Nanobody variants against a DUF493 domain-containing protein

Our target is a DUF493 domain-containing protein, with this sequence: MTDKSDAFYKKLKSQLADTALWPTEYLYKFIIPADEDKVKEIHTIFNDMGAVINTKASSKGTYSSVSVNVKMKNPDAVIAKYKEVGEKIEGVISL

The starting binder is a nanobody: DVQLVESGGGLVQPGGSLRLSCAASGFTFDMYVMSWFRQAPGKEREFIGAISQIGDVTYYADSEKGRFTISRDNSKNTLYLQMNSLRPEDTAVYYCAAFTGKIVDLVGEYAYWGQGTLVTVSS

Modelled complex:
Amino acid sequence: MTDKSDAFYKKLKSQLADTALWPTEYLYKFIIPADEDKVKEIHTIFNDMGAVINTKASSKGTYSSVSVNVKMKNPDAVIAKYKEVGEKIEGVISL
Amino acid sequence: DVQLVESGGGLVQPGGSLRLSCAASGFTFDMYVMSWFRQAPGKEREFIGAISQIGDVTYYADSEKGRFTISRDNSKNTLYLQMNSLRPEDTAVYYCAAFTGKIVDLVGEYAYWGQGTLVTVSS
């Protein structure tokens, strides 16, 4: 929890509102340490949303790239999922 | 007009330290994941590590063994690489990049690239 995180999401919300009409398909991209439990947690976080989730392990097996394509109702909903992922998954980088 | 300009490279003795900078302009720096790469003569470009948009998460290739630290100062639109315990095999051109792609072997994903700064580690 930091002021930097709050400022980032405020800026992101403004950009999301300016660049799309809502609701819309949204593409999340996450980079996580290679860990089957972390991939499973992403599936749980986006459960029952009609999400299409693709996971690719790095060539060296130390990282996983996870894409989530899902219809989102508004920028606040997008940001709520970023925050949930960050709270539940250590070491995630959201792209 | 997007620019990434690396600086701080030079000649350093084995065991020494060096801090590289990457000055960014022409894009919204604080909205991009940033990374460092290096390329030794005759080798492919090698991923060093990445840092999240606000700098709260860092990620390093296993080969660095904790010798390198990535940081950023979004108020100055600048990315940093602190390199300690340098070895001759760290001799390379070092590049910063801005990414929206997959992490390992990221060279094939969309990114803005700098021109590089040469680091030479030699007795």
């Amino acid at each position: 929890m930091t002021d930097k995180s709050d400022a980032f999401y405020k800026k992101l919300k403004s950009q999301l509102a300016d660049t799309a009409l809502w609701p819309t398909e949204y593409l999340y991209k996450f980079i996580i340490p290679a860990d089957e439990d972390k991939v499973k947690e992403i599936h749980t976080i986006f459960n029952d949303m009609g999400a299409v989730i693709n996971t690719k392990a790095s060539s060296k097996g130390t990282y996983s790239s996870v894409s989530v394509n899902v219809k989102m109702k508004n920028p606040d909903a997008v940001i709520a999922k970023y925050k949930e992922v960050g709270e539940k998954i250590e070491g995630v980088i959201s792209l | 007009d997007v620019q990434l300009v690396e600086s701080g490279g030079g000649l350093v003795q084995p065991g020494g330290s060096l801090r590289l900078s990457c000055a960014a302009s022409g894009f919204t720096f604080d909205m991009y994941v940033m990374s460092w790469f290096r390329q030794a003569p005759g080798k492919e470009r090698e991923f060093i590590g990445a840092i999240s948009q606000i700098g709260d998460v860092t990620y390093y290739a296993d080969s660095e063994k904790g010798r390198f630290t990535i940081s950023r100062d979004n108020s100055k639109n600048t990315l940093y690489l602190q390199m300690n315990s340098l070895r001759p095999e760290d001799t390379a051109v070092y590049y910063c990049a801005a990414f929206t792609g997959k992490i390992v072997d990221l060279v094939g994903e969309y990114a803005y690239w700098g021109q590089g700064t040469l680091v030479t580690v030699s007795s």

Numbering runs sequentially along each chain, without an antibody scheme. However plausible they look, the structures and binding effects here are all computed, not measured.

How does the starting design sit? In the binder's CDR1, D30 forms a salt bridge with target K11, M31 rests on the same helix, and V33 meets target I93 and L95. In CDR2, Q53 and I54 touch that helix too, V57 lies against target G91 and I93, and Y59 against target I31 and Y63. Framework residues F47 and D62 meet target Y63 and T62 respectively, while I103 in CDR3 reaches target I31.

What happens with Q to N at binder position 53? The glutamine leans on target F8 and hydrogen-bonds to the backbone of target S94.

Result: The replacement is predicted to be highly deleterious, and no reliable pose emerges. Asparagine keeps the amide but is one carbon shorter, so it may fail to reach the target backbone.

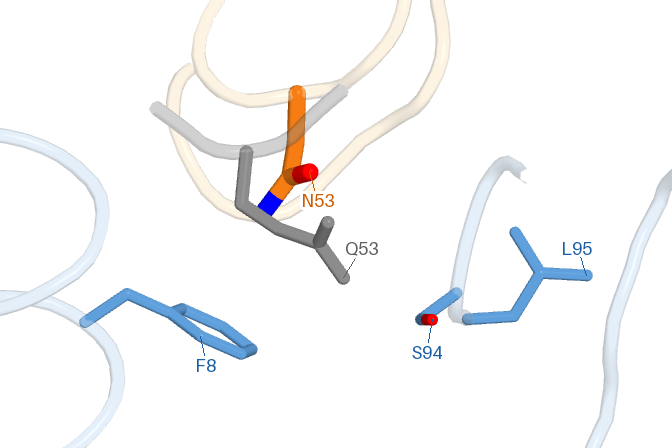
Q to N at position 53 near target F8, S94 and L95, with the old side chain gray, the new one orange and target residues blue. The close-ups each come from a single predicted structure, whose polar contacts are dashed; some don't hold up in repeat predictions, and the text doesn't count them.

What about M to V at position 31 with Y to W at position 59? The methionine touches target F8, K11, L12 and Q15. The tyrosine contacts target I31 and Y63 and hydrogen-bonds to the target's T62 backbone.

Result: This candidate ranks far lower and cannot be placed with confidence. Tryptophan may be too bulky, but either replacement could be responsible.

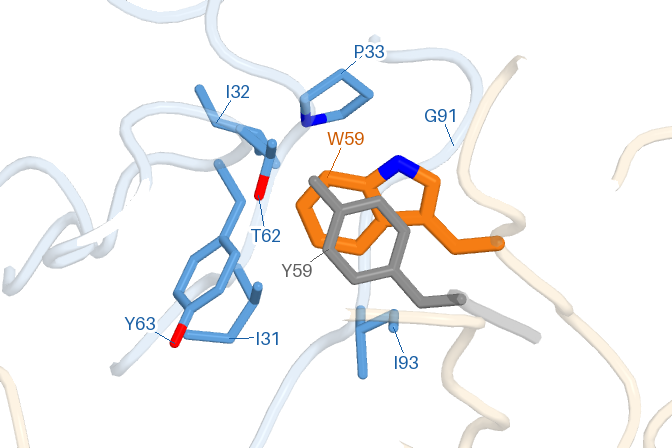
Y to W at position 59, near target I31, T62 and Y63.

Suppose we combine I to V at position 54 with Y to D at position 59? The isoleucine covers target K4, S5 and F8, and the tyrosine target I31 and Y63.

Result: The pair is predicted to be damaging, and its pose is uncertain. Both replacements remove nonpolar surface, a plausible cost that we cannot divide between them.

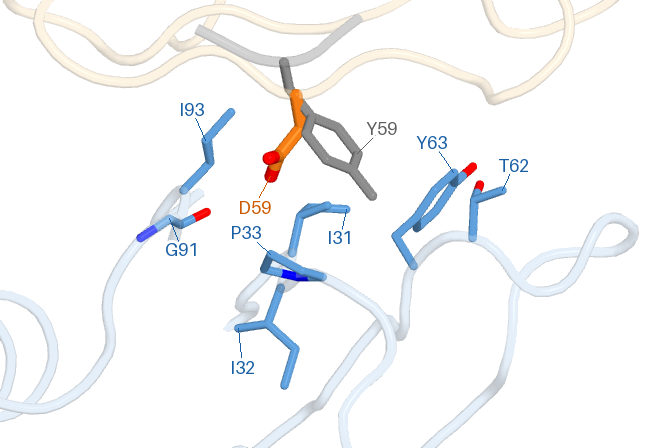
Y to D at position 59, near target I31, P33 and Y63.

How do M to E at position 31 and G to S at position 101 fare? The methionine lies along the target helix, while the glycine only grazes target L95.

Result: The candidate ranks lower. There is no dependable pose, so contacts cannot tell us why.

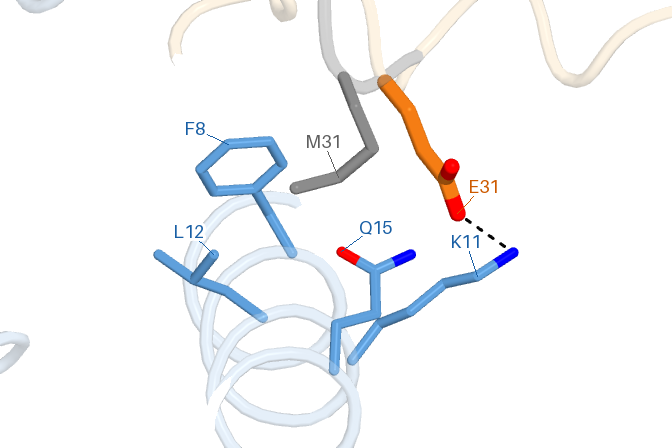
M to E at position 31, beside target F8, K11, L12 and Q15.

What of V to L at position 33 with Y to N at position 59? The valine sits on target I93 and L95, the tyrosine on target I31 and Y63.

Result: Together they are predicted to be severely damaging, leaving no trustworthy pose. Losing the aromatic ring may matter, as may crowding by the larger leucine.

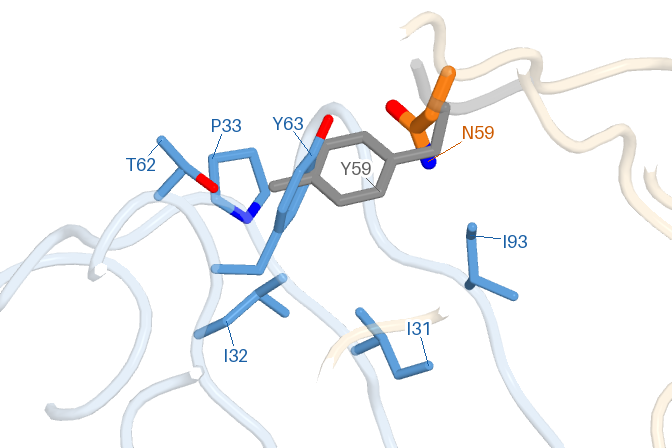
Y to N at position 59, near target I31, Y63 and I93.

And M to E at position 31 alone, replacing the side chain that touches target F8, K11, L12 and Q15?

Result: It is predicted to be neutral, so we keep the starting design. The glutamate forms a salt bridge with target K11 in a shifted pose, perhaps offsetting the lost packing. The earlier pair's decline therefore points to the serine at position 101, alone or in combination.

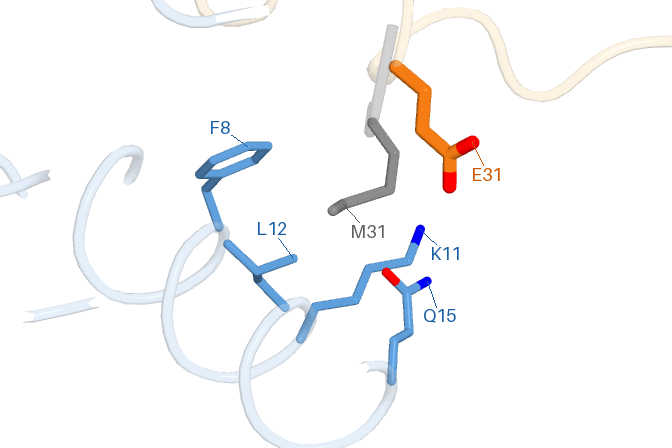
M to E at position 31, with target F8, K11, L12 and Q15.

What do you expect from K to T at position 102 with L to D at position 106? Neither of the original CDR3 residues keeps a steady contact with the target.

Result: This candidate ranks higher and becomes the best design so far. The backbone of T102 hydrogen-bonds to target S65, while D106 has no stable partner. As the pose shifts, binder Y59 trades its bond to target T62 for bonds to the target backbone at I31 and G91. Binder S52 takes over from V33 on target I93, and binder F47 leaves target Y63. The smaller threonine may let the loop settle closer, though neither replacement is tested alone.

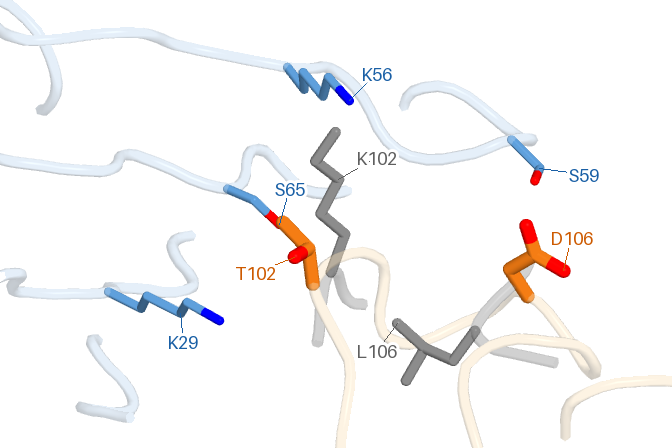
K to T at position 102 and L to D at position 106, near target K29, K56, S59 and S65.

With those two carried forward, what does T to E at position 28 do? The threonine just brushes target K11.

Result: The replacement is predicted to be tolerated, without a gain, and is not kept. Glutamate adds a salt bridge to target K11 and a hydrogen bond to target Q15, which may only repay the cost of shedding water.

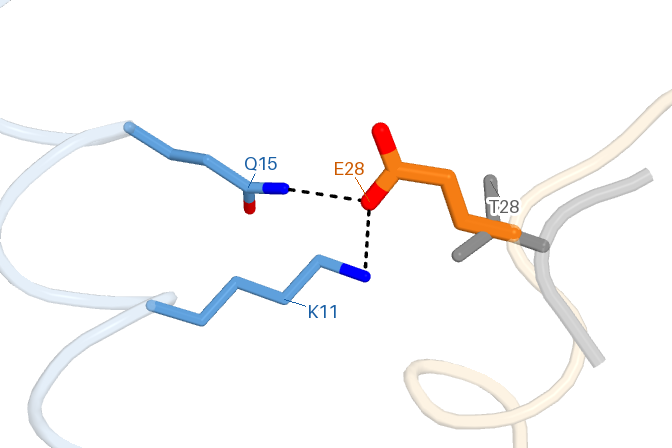
T to E at position 28, beside target K11 and Q15.

How about D to E at position 106, where the aspartate has no lasting target contact?

Result: This is predicted to be beneficial and joins the best design so far. E106 hydrogen-bonds to both the backbone and side chain of target S59, and binder F47 returns to target Y63. The charge is unchanged, so the extra carbon's reach is the likely reason.

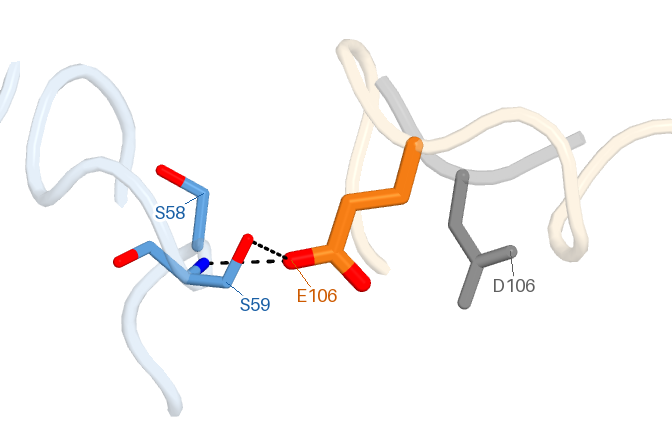
D to E at position 106, beside target S58 and S59.

What follows from M to N at position 31 with I to W at position 103? The methionine now rests on target F8, and the isoleucine on target K56 and S58.

Result: The pair ranks lower. Tryptophan spreads over target K56, A57, S58 and S65 and bonds to the K56 backbone, but asparagine hardly reaches the helix. Binder D30 loses its salt bridge, Q53 leaves target F8, and V104 leaves target I31. Those losses may outweigh the new contacts.

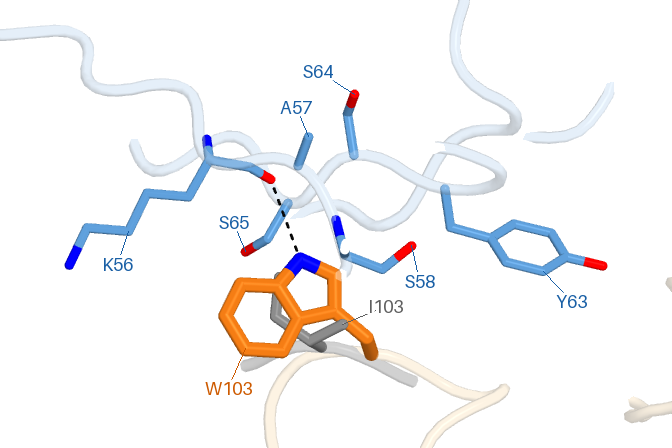
I to W at position 103, near target K56, A57, S58 and S65.

Where does F to L at position 99 land? The phenylalanine lies against target I31 and L95.

Result: It is predicted to be advantageous, and we carry it forward. Leucine touches only target L95, and binder Q53 loses target F8. However, T102 now hydrogen-bonds to target S65 through its side chain and meets target L95, while binder D105 bonds to target S58. A smaller residue probably gives its CDR3 neighbors room to fit.

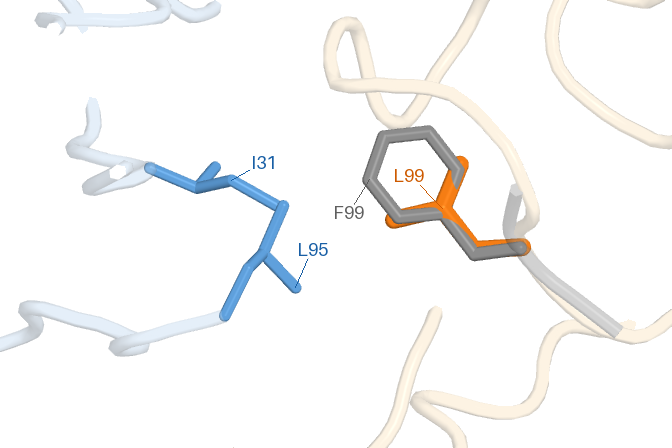
F to L at position 99, beside target I31 and L95.

What if we make D to R at position 30 and L to Y at position 99? The aspartate pairs with target K11, and the leucine touches target L95.

Result: The candidate ranks far lower and adopts a different pose, with arginine hydrogen-bonded to target T19 and tyrosine against target K29. Repulsion from target K11, renewed bulk at position 99, or both could be the cause.

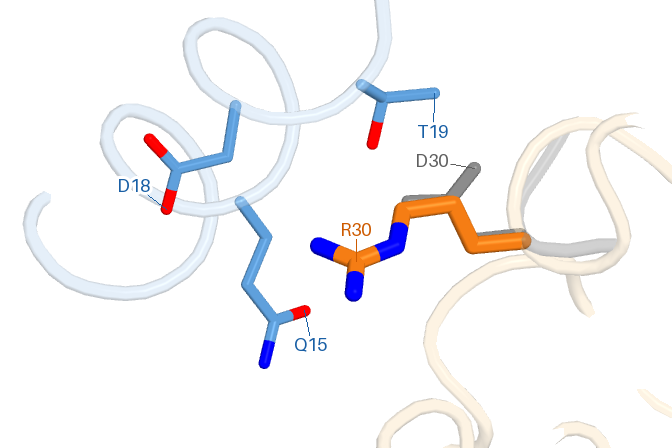
D to R at position 30, with the old binder laid onto the new pose, near target Q15, D18 and T19.

What about T to V at position 102 with D to T at position 105? T102 bonds to target S65 and touches target L95, while D105 bonds to target S58 and touches target Y63.

Result: The combination is predicted to be strongly deleterious. Both new residues still contact the target, but both hydrogen bonds vanish, and binder F47 leaves target Y63. This suggests that packing cannot substitute for these polar links, though their separate shares are unknown.

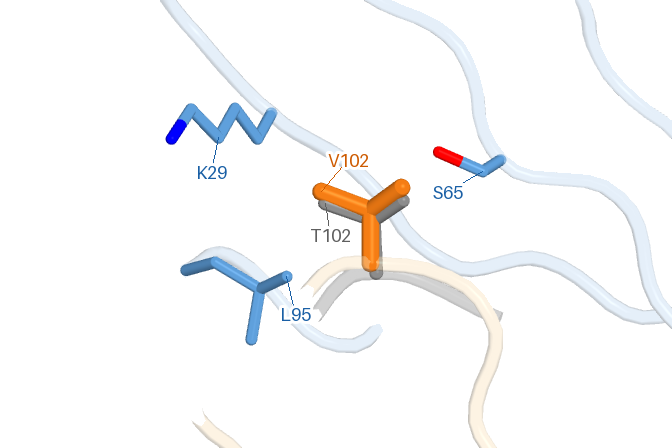
T to V at position 102, near target K29, S65 and L95.

How does V to F at position 104 compare? The valine nestles against target I31 and Y63.

Result: It ranks lower. The ring also reaches target I93, and some contacts appear elsewhere, but binder Y59 loses its packing and hydrogen bond with target I31, and F47 loses target Y63. The larger side chain seems to displace its neighbors.

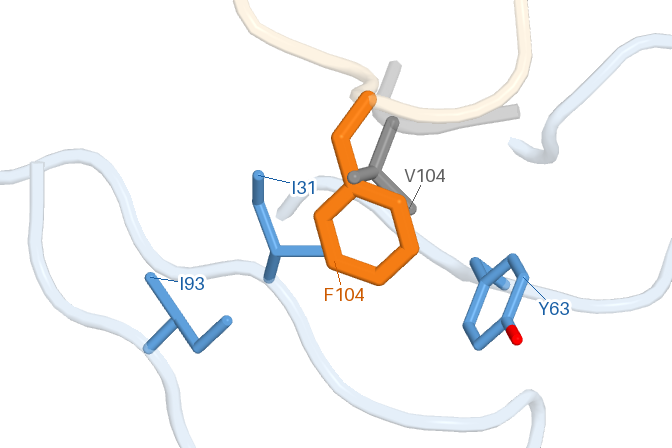
V to F at position 104, beside target I31, Y63 and I93.

What would Y to M at position 59 do? The tyrosine now bonds to the target backbone at I31 and G91 and contacts target I31, P33, Y63 and I93.

Result: The replacement is predicted to be deleterious. Methionine fits among target I31, I32, Y63 and I93, and the backbone of binder Y60 gains a bond to target Y63. Both of the tyrosine's hydrogen bonds are gone, however, which likely explains the decline.

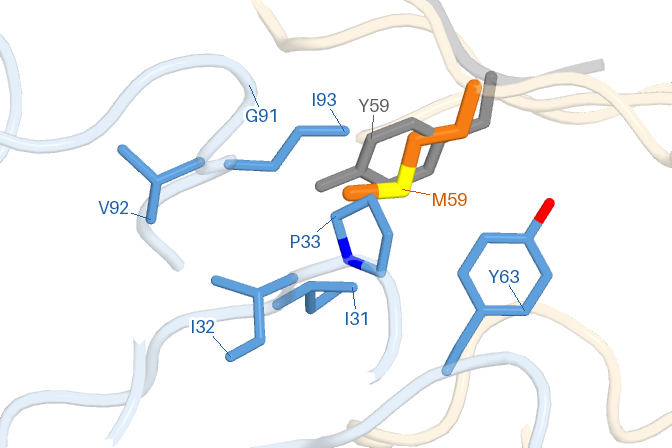
Y to M at position 59, near target I31, Y63, G91 and I93.

And T to Q at position 28, where the threonine makes only glancing contact with target K11?

Result: This is predicted to be neutral and is not kept. Glutamine merely skims target K11 and Q15. Taken with the glutamate, it suggests that this position contributes little.

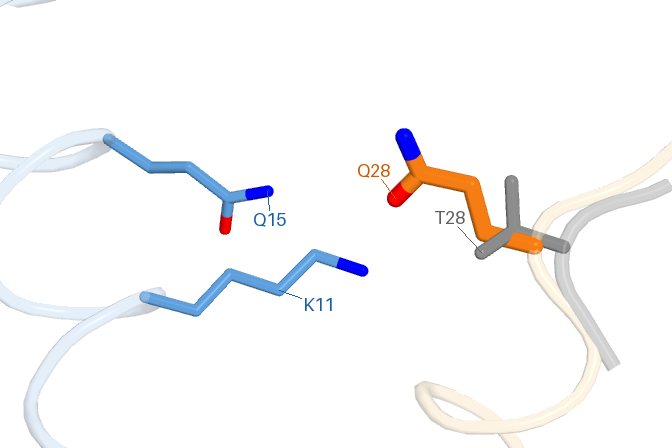
T to Q at position 28, beside target K11 and Q15.

The best design overall carries F to L at position 99, K to T at position 102 and L to E at position 106. It ranks far higher than the start, with a confidently predicted interface.

Its sequence is: DVQLVESGGGLVQPGGSLRLSCAASGFTFDMYVMSWFRQAPGKEREFIGAISQIGDVTYYADSEKGRFTISRDNSKNTLYLQMNSLRPEDTAVYYCAALTGTIVDEVGEYAYWGQGTLVTVSS

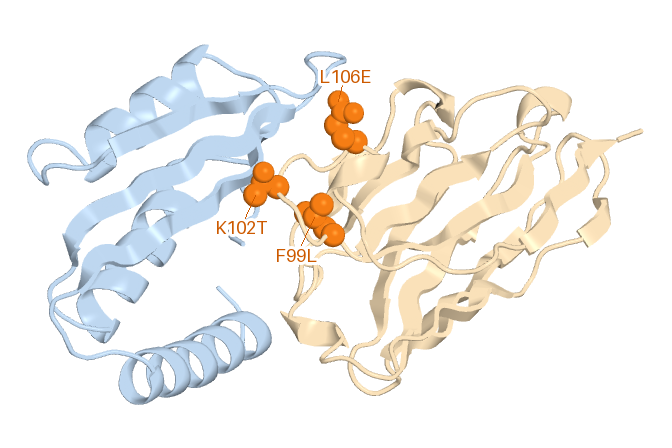
The final complex, with the target pale blue, the binder pale orange and side chains that differ from the start as orange spheres.

So what does this target want? In CDR3, the predictions favor polar side chains that reach the target's serines: T102 for S65, D105 for S58 and the longer acid E106 for S59. Beside them they favor moderately sized hydrophobic residues, L99 on target L95 and V104 on target I31 and Y63. In CDR2 they favor Y59, which combines ring packing with bonds to the target backbone, and Q53, long enough to reach target S94. On the helix, the best design keeps acidic D30 opposite target K11, with nonpolar M31 and I54 on target F8, although position 31 also tolerates glutamate.

The predictions argue against phenylalanine at positions 99 and 104, shortening Q53 and replacing Y59. From paired replacements only, they also discourage reversing the charge at position 30, serine at position 101, and removing the hydrogen bonds at positions 102 and 105. Added contacts are no guarantee of a higher rank, especially when they disturb existing ones.